Refining an antibody Fv against a Bacteroidota transcriptional regulator

The surface covered by this antibody was largely helical, with neighbouring phenylalanines beside polar and basic side chains. An acidic loop and an arginine-bearing loop lay at its edges. The target was a Bacteroidota protein annotated as a transcriptional regulatory protein, C-terminal domain protein, and the sequence used may represent a single domain.

Target sequence: MSHTGIEQELSHREAEILKRLCENRNQVVNTQNILLDLWGDDSFFNSRSLHVFITKLRHKLSKDERIRIVNVRGIGYKLIIN

Starting Fv: VH: QVQLQESGPGLVKPSETLSLTCTVSGGSISSRNSMWGWIRQPPGKGLEWIGSIESRGSTQYNPSLKSRVTISVDTSKNQFSLKMNSMTAADTAVYYCAREDAYYDDDDDSPSYFEIVYWGQGTLVTVSS VL: QSALTQPPSVSGAPGQRVAISCTGSSAAIDDLTDVHWYQQLPRTAPKLLIYGNSNRQSGVPDRFSGSQSGTSASLVITGLQPEDEADYFCQSYDYYLTAVVFGTGTKVTVL

Predicted complex (target, then binder):
Amino acid sequence: MSHTGIEQELSHREAEILKRLCENRNQVVNTQNILLDLWGDDSFFNSRSLHVFITKLRHKLSKDERIRIVNVRGIGYKLIIN
Amino acid sequence: QVQLQESGPGLVKPSETLSLTCTVSGGSISSRNSMWGWIRQPPGKGLEWIGSIESRGSTQYNPSLKSRVTISVDTSKNQFSLKMNSMTAADTAVYYCAREDAYYDDDDDSPSYFEIVYWGQGTLVTVSS
Amino acid sequence: QSALTQPPSVSGAPGQRVAISCTGSSAAIDDLTDVHWYQQLPRTAPKLLIYGNSNRQSGVPDRFSGSQSGTSASLVITGLQPEDEADYFCQSYDYYLTAVVFGTGTKVTVL
């Protein structure tokens, strides 16, 4: 992600998630892959934590209306620009 | 409906390992959206979550207890278990097994709620020499 | 600190209103977390009362209600009855600790 100010405001976990979504811009990143990579386990608790961090990222990115993080039900998350 | 029953010793010596089993009836421990948990309550005090397990074997533990707790599931017996090492007098409590539910909203792929729907009766475990 | 904070006790006469607060860190209680409430009668296991902030469990009278705002949640009992004398606990999920957390508990006394 090229928004330097956004990276300075992000928690470590938020930054790690955003990095993975940006590397796969416009493609779905599978929830299980994110969970295994960052939490080591795809438990229900970790899945909920991921959702909370995604929602926090949406709030922090909301000033740029071109950027959206969408949930693809049953699959994962996708970062869309424009 | 679903019922949970704790079993195990009521007295444990200091430094020894507590071993408890929860038997689930009226429902399957392999239910996809359920977690199976252990919670304790020292006499006259509040509730402390110990940990939870999914039927697939995935676990989460209270960070303050994680180093000495193991939770396991035996789907063939419809049971899950708690082992807690290095017991001390501070571990004297009523121990509950429980079912925690996870639900998905229409617009949300992540589970939510995590309420504890069913509780066992509780079993007092006293740590004493 | 892993517990949600509740007042140790509240009291009211029959028919009155009592409220129980539950406060936590922003990782334990916020817009995205759910707070659940349990009633524990003497010498019994806790029983689910309110789930998902404000939903009454089946069989729970409508004089019990729950709400959540900011880092705080509240259980309100209107029309207080003698059988409401019990301990009440809130519970949430702390997404940072990845842990279930309980409140410190509140004893409700009916005068």

All structures and binding effects described here came from computation, so none should be taken as a laboratory result. Residues are numbered sequentially along each chain, without an antibody numbering scheme. Binder residues carry the label VH or VL, and the starting Fv served as the first lead.

Candidate 1 was VL Tyr93Phe, in CDR-L3. The tyrosine had packed against target Phe45 and Arg48 and hydrogen-bonded to Ser49 and the backbone of Phe45. The variant was predicted to gain affinity and became the current lead. Phenylalanine kept the packing without the hydrogen bonds. Elsewhere, VL Thr98 came to rest on target Phe45, while VH Gln60 lost its hydrogen bond to target Ser43. A hydroxyl must shed water to enter an interface, and this one's bonds may not have repaid that cost.

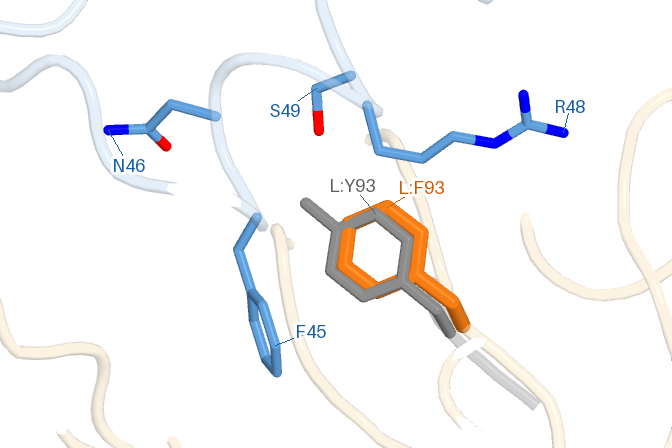
VL Tyr93Phe near target Phe45, Asn46, Arg48 and Ser49, with the old side chain in gray, the new one in orange and target residues in blue. Here and below, any dashes link polar atoms that lie close in one sampled model; the text goes by what most predictions agree on, which may be fewer bonds.

Candidate 2 changed the same position again, as VL Phe93Ser. The ring had lain against target Phe45 and Arg48. The modelled bond with the target was far weaker than in the current lead, and the change was discarded. No reliable binding pose emerged. Serine is small and polar, so it probably left a gap where the ring had been.

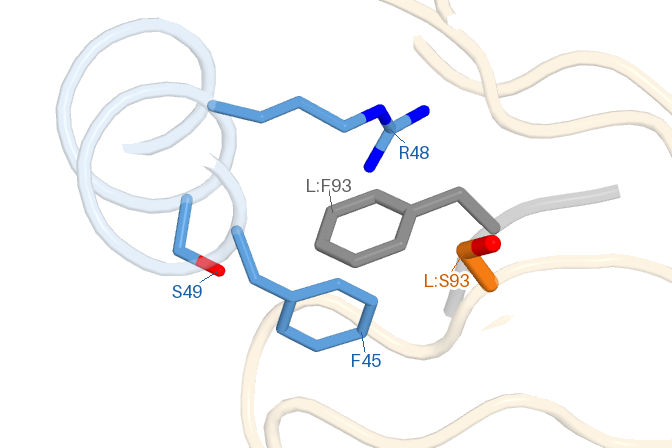
VL Phe93Ser with target Phe45, Arg48 and Ser49.

Candidate 3 carried VH Thr59Tyr, in CDR-H2, where threonine only grazed target Asp41. One would expect this variant to bind more weakly than the current lead, which stayed in place. The complex could not be modelled with confidence, and so faint an original contact does not explain the loss.

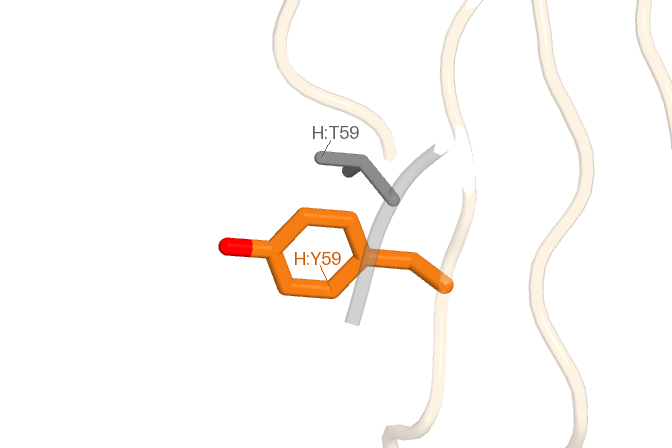
VH Thr59Tyr, with no target residue near enough to be drawn.

Candidate 4 was VL Tyr95Lys, in CDR-L3. The tyrosine had packed across target Ser49, Val52, Phe53 and Lys56, and its backbone hydrogen-bonded to Ser49. This one was dropped, with predicted binding far worse. Its pose was uncertain. Lysine likely could not replace the ring's broad contact, and a positive charge near target Lys56 may have added to the penalty.

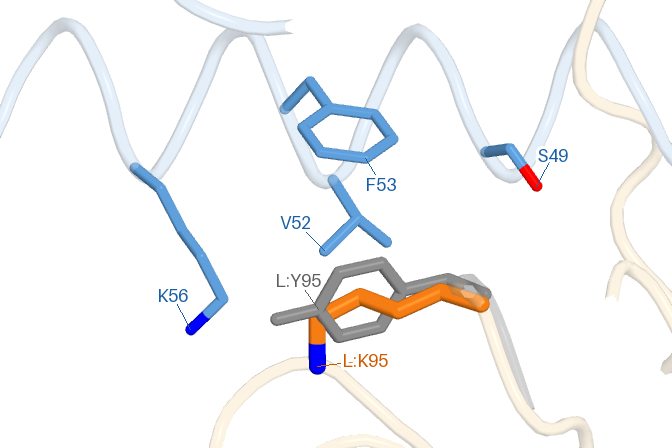
VL Tyr95Lys, laid onto the earlier design's pose, with target Ser49, Val52, Phe53 and Lys56.

Candidate 5, VL Tyr95Leu, replaced the same ring lying over target Ser49, Val52, Phe53 and Lys56. The variant was computed to lose a great deal of affinity and was set aside. Again there was no dependable pose. Because leucine is uncharged and hydrophobic, the two results together suggest that this patch needs more of tyrosine's character, probably its large, flat face.

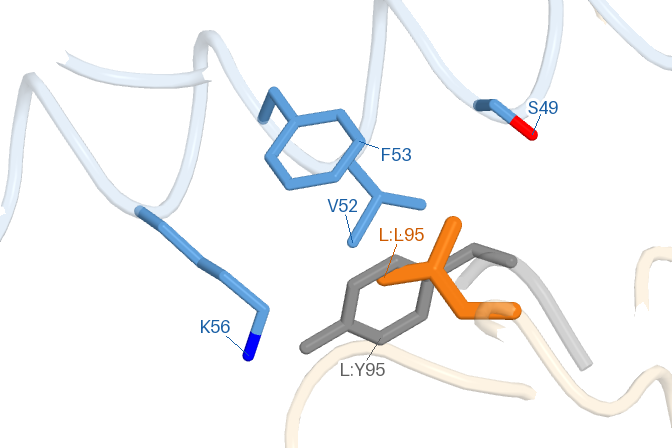
VL Tyr95Leu with target Ser49, Val52, Phe53 and Lys56.

Candidate 6 introduced VL Phe93Trp at the contact with target Phe45 and Arg48. Its predicted bond with the target was weaker than that of the current lead, so phenylalanine stayed. The modelling did not settle on a trustworthy arrangement. Tryptophan cost less than serine had, which suggests that an aromatic ring helps here but that the space best fits a single ring.

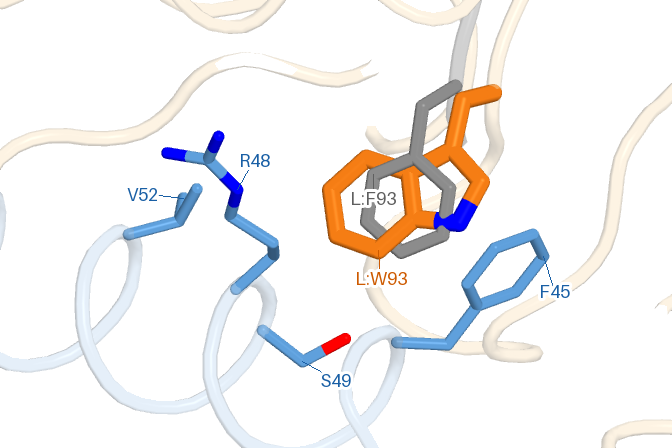
VL Phe93Trp with target Phe45, Arg48, Ser49 and Val52.

Candidate 7 was VH Met35Trp, in CDR-H1. Methionine had nestled against target Phe44 and Phe45. Weaker binding than the current lead's would be expected from this variant, and it was not kept. Its placement on the target was unclear. A flexible methionine can mould itself around neighbouring rings, whereas the rigid, larger indole may have crowded them.

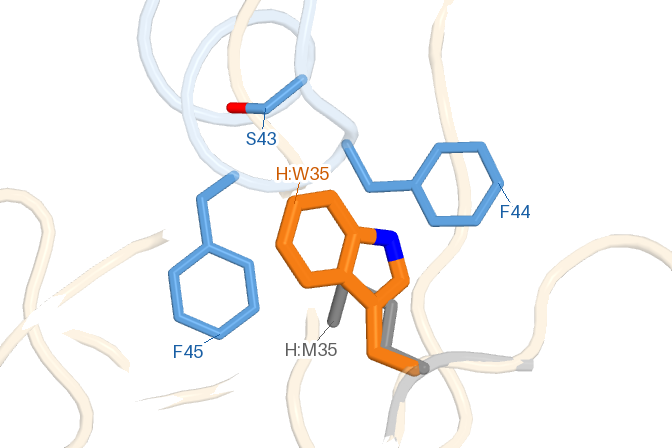
VH Met35Trp, overlaid on the earlier design's pose, with target Ser43, Phe44 and Phe45.

Candidate 8 made the adjacent change VH Ser34Gly, at a residue that just brushed target Phe44. The prediction was no real gain or loss, and serine was retained. Glycine remained in equally faint contact. Farther away, VH Asp109 gained a hydrogen bond to target Asn71 and VH Ser112 packed against target Arg48, while VH Asp108 lost a hydrogen bond to target His51. The serine side chain apparently contributed little.

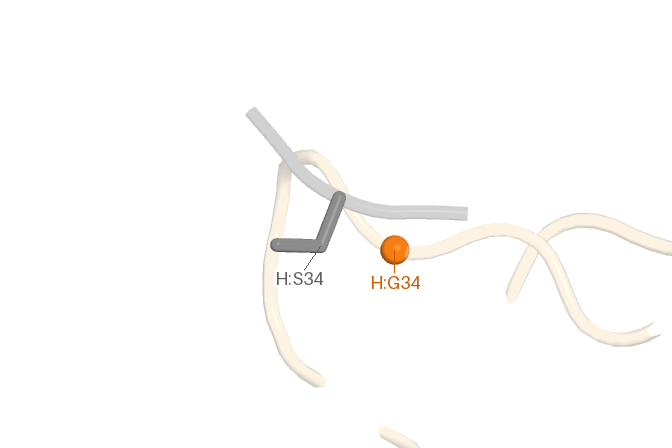
VH Ser34Gly, which has no target residue close enough to show.

Candidate 9 was VH Asp106Gln, in CDR-H3, where aspartate lay at the fringe of target Arg73. The variant was predicted to keep about the same affinity and did not replace the current lead. The glutamine hydrogen-bonded to Arg73 through its backbone, a contact that needs no particular side chain. The aspartate's charge was probably too loosely engaged to matter much.

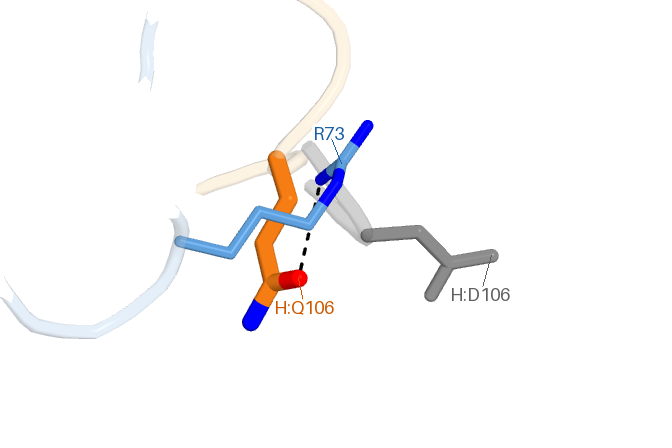
VH Asp106Gln beside target Arg73.

Candidate 10 carried VH Asp109Thr, also in CDR-H3. The aspartate had packed against target Gly74 and hydrogen-bonded to its backbone. The computed bond with the target was about as strong as in the current lead, which was left unchanged. Threonine made only glancing contact with target His51, Arg73 and Gly74. The lost hydrogen bond seems to have been worth little, as is common where water competes at an interface edge.

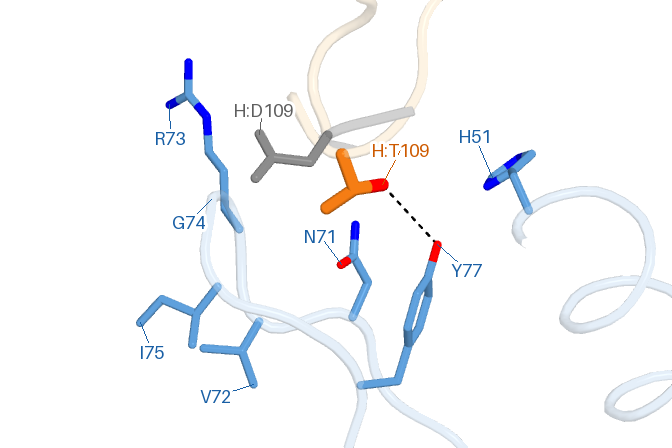
VH Asp109Thr with target His51, Asn71, Arg73 and Gly74 among the surrounding residues.

Candidate 11 was VL Thr98Trp, in CDR-L3. Threonine had sat against target Phe45 and Asn46. One would expect this variant to bind far more weakly than the current lead, and it was rejected. No convincing pose was found. The likeliest reason is size, since a space occupied by a short, branched side chain may have no room for an indole.

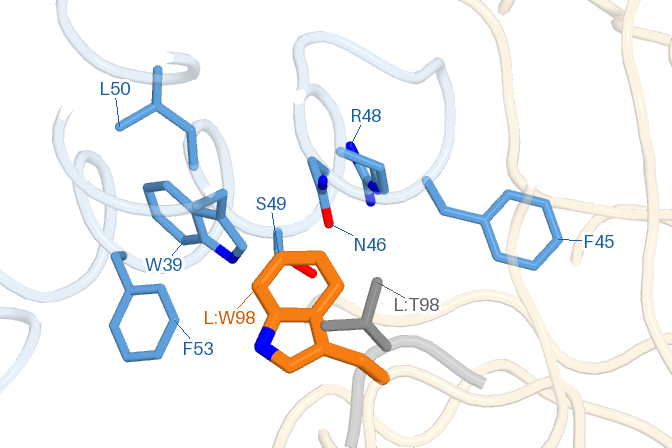
VL Thr98Trp, placed on the earlier design's pose, with nearby target residues including Trp39, Phe45, Asn46 and Ser49.

Candidate 12 introduced VH Phe114Glu, in CDR-H3. This ring had packed against target Phe44, Phe45 and Arg48. The variant was another to drop, as it was predicted to bind worse. Its binding geometry remained unresolved. Glutamate could in principle pair with Arg48, but losing the ring and placing a charge beside two phenylalanines probably outweighed any such attraction.

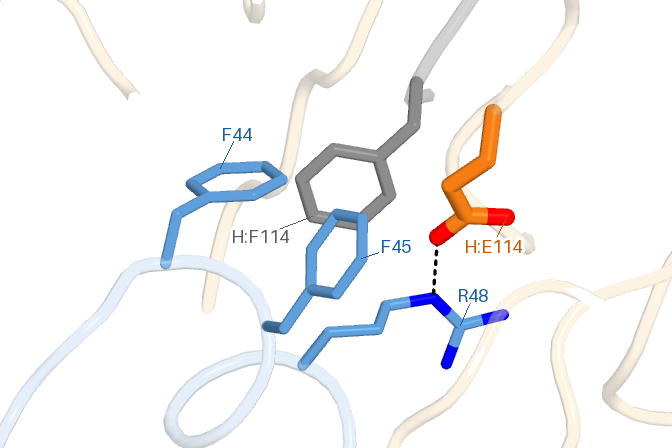
VH Phe114Glu with target Phe44, Phe45 and Arg48.

Candidate 13, VH Phe114Asp, put a shorter acid in place of the same ring against target Phe44, Phe45 and Arg48. The variant lost affinity in the prediction and was not carried forward. It too lacked a reliable pose. The similar result with both acids points to a need for nonpolar packing here, whatever the reach of the carboxylate.

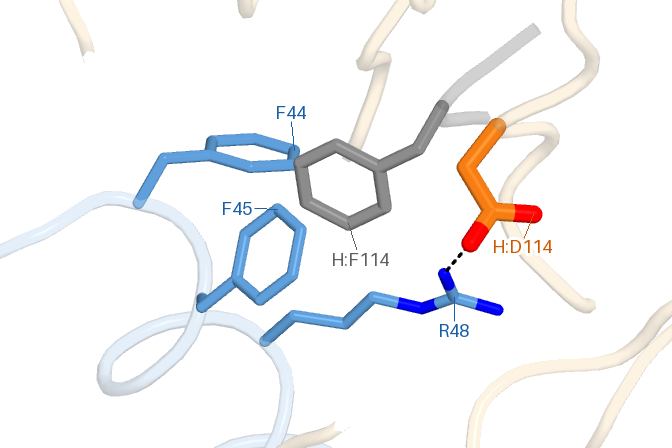
VH Phe114Asp with target Phe44, Phe45 and Arg48.

Candidate 14 was VH Ser112Arg, in CDR-H3, where serine had scarcely reached target Arg48. The modelled bond with the target was far stronger than in the current lead, and this variant took its place. The new arginine packed against Arg48 despite their like charges. VH Asp108 gained a salt bridge to Arg48, VH Arg56 gained one to target Asp41, and VH Gln60 recovered its hydrogen bond to target Ser43. Arginines can stack their flat ends when nearby acids offset the charge, so the aspartate-rich CDR-H3 may have made this pairing favorable.

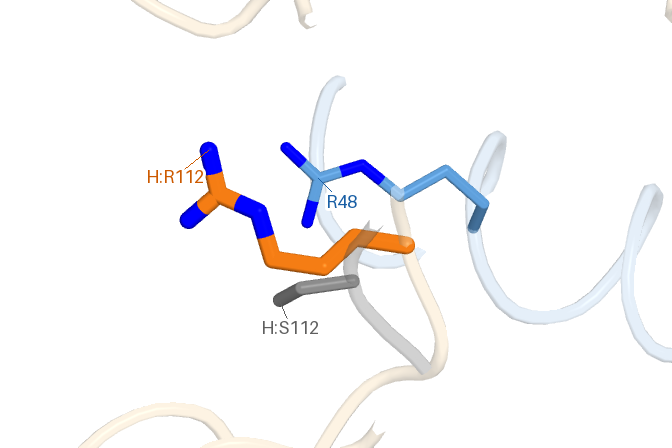
VH Ser112Arg beside target Arg48.

Candidate 15 applied VH Phe114Asp to the lead that now contained VH Arg112. The ring had still been packing against target Phe44, Phe45 and Arg48. Far weaker binding than the current lead's would be expected, and phenylalanine was kept. The aspartate made no lasting contact with the target. VH Glu54 lost its packing against target Ser43 and Phe44, and the bridge from VH Arg56 to target Asp41 disappeared. New contacts from VH Pro111 to target Arg48 and His51, and from the VH Asp108 backbone to target Asn71, evidently did not compensate. The ring may therefore help to seat the wider interface.

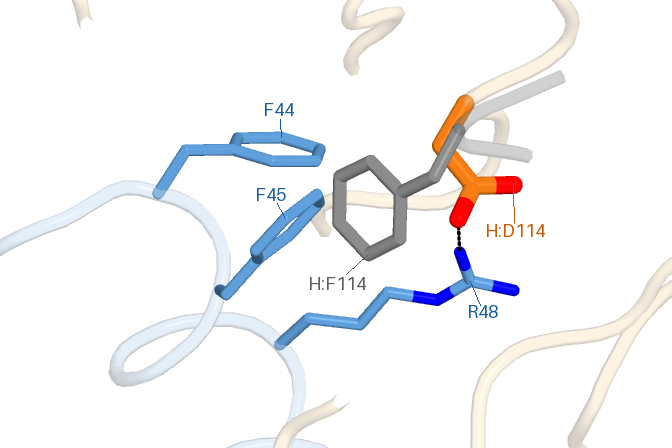
VH Phe114Asp shown against target Phe44, Phe45 and Arg48.

Candidate 16 was VL Thr98Val. In the current lead, threonine packed against target Phe45 and Asn46 and hydrogen-bonded to Ser49. This was a keeper, predicted to bind better. Valine retained only the packing against Phe45. It has nearly the shape of threonine, with a methyl replacing the hydroxyl, so it plausibly offered that ring a less polar neighbour without the bulk of tryptophan.

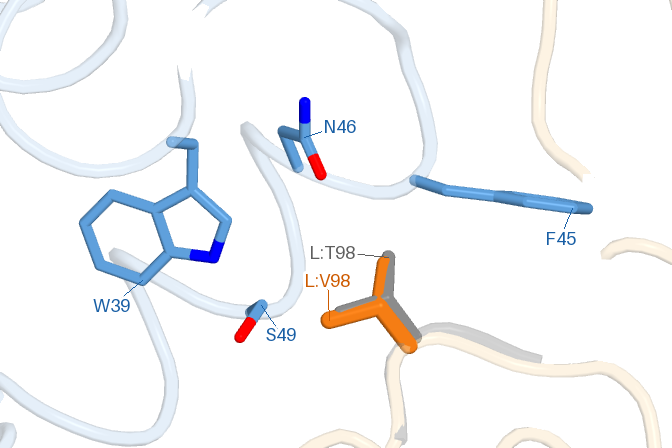
VL Thr98Val with target Trp39, Phe45, Asn46 and Ser49.

The best design overall combined VH Ser112Arg + VL Tyr93Phe + VL Thr98Val. It was predicted to bind far better than the starting Fv, and its interface was modelled with confidence.

Final Fv: VH: QVQLQESGPGLVKPSETLSLTCTVSGGSISSRNSMWGWIRQPPGKGLEWIGSIESRGSTQYNPSLKSRVTISVDTSKNQFSLKMNSMTAADTAVYYCAREDAYYDDDDDSPRYFEIVYWGQGTLVTVSS VL: QSALTQPPSVSGAPGQRVAISCTGSSAAIDDLTDVHWYQQLPRTAPKLLIYGNSNRQSGVPDRFSGSQSGTSASLVITGLQPEDEADYFCQSFDYYLVAVVFGTGTKVTVL

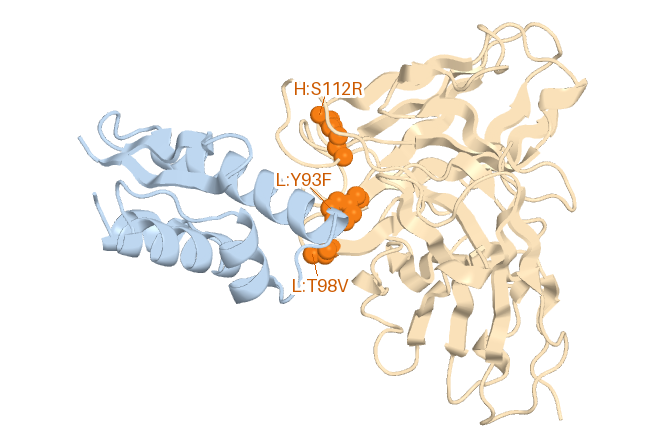
The whole final complex, with the target in pale blue, the binder in pale orange and the side chains that differ from the start as orange spheres.

The predictions favor a binder that surrounds target Phe44 and Phe45 with well-fitted nonpolar side chains: methionine at VH 35, phenylalanine at VH 114 and VL 93, and valine at VL 98. They also favor tyrosine at VL 95, over target Val52, Phe53 and Lys56. Beside target Arg48, they favor arginine at VH 112, modelled with VH Asp108 bridging to the same target residue. Salt bridges from VH Arg56 to target Asp42 and from VL Asp30 to target Lys56 appeared in both the starting and final models, although neither binder residue was varied.

The changes tried at VH 34, 106 and 109 made little predicted difference. The predictions argue against tryptophan at VH 35, VL 93 or VL 98, acids at VH 114, serine at VL 93, lysine or leucine at VL 95, and tyrosine at VH 59. Around target Phe45, they favor a snug nonpolar fit even at the price of a hydroxyl's hydrogen bonds.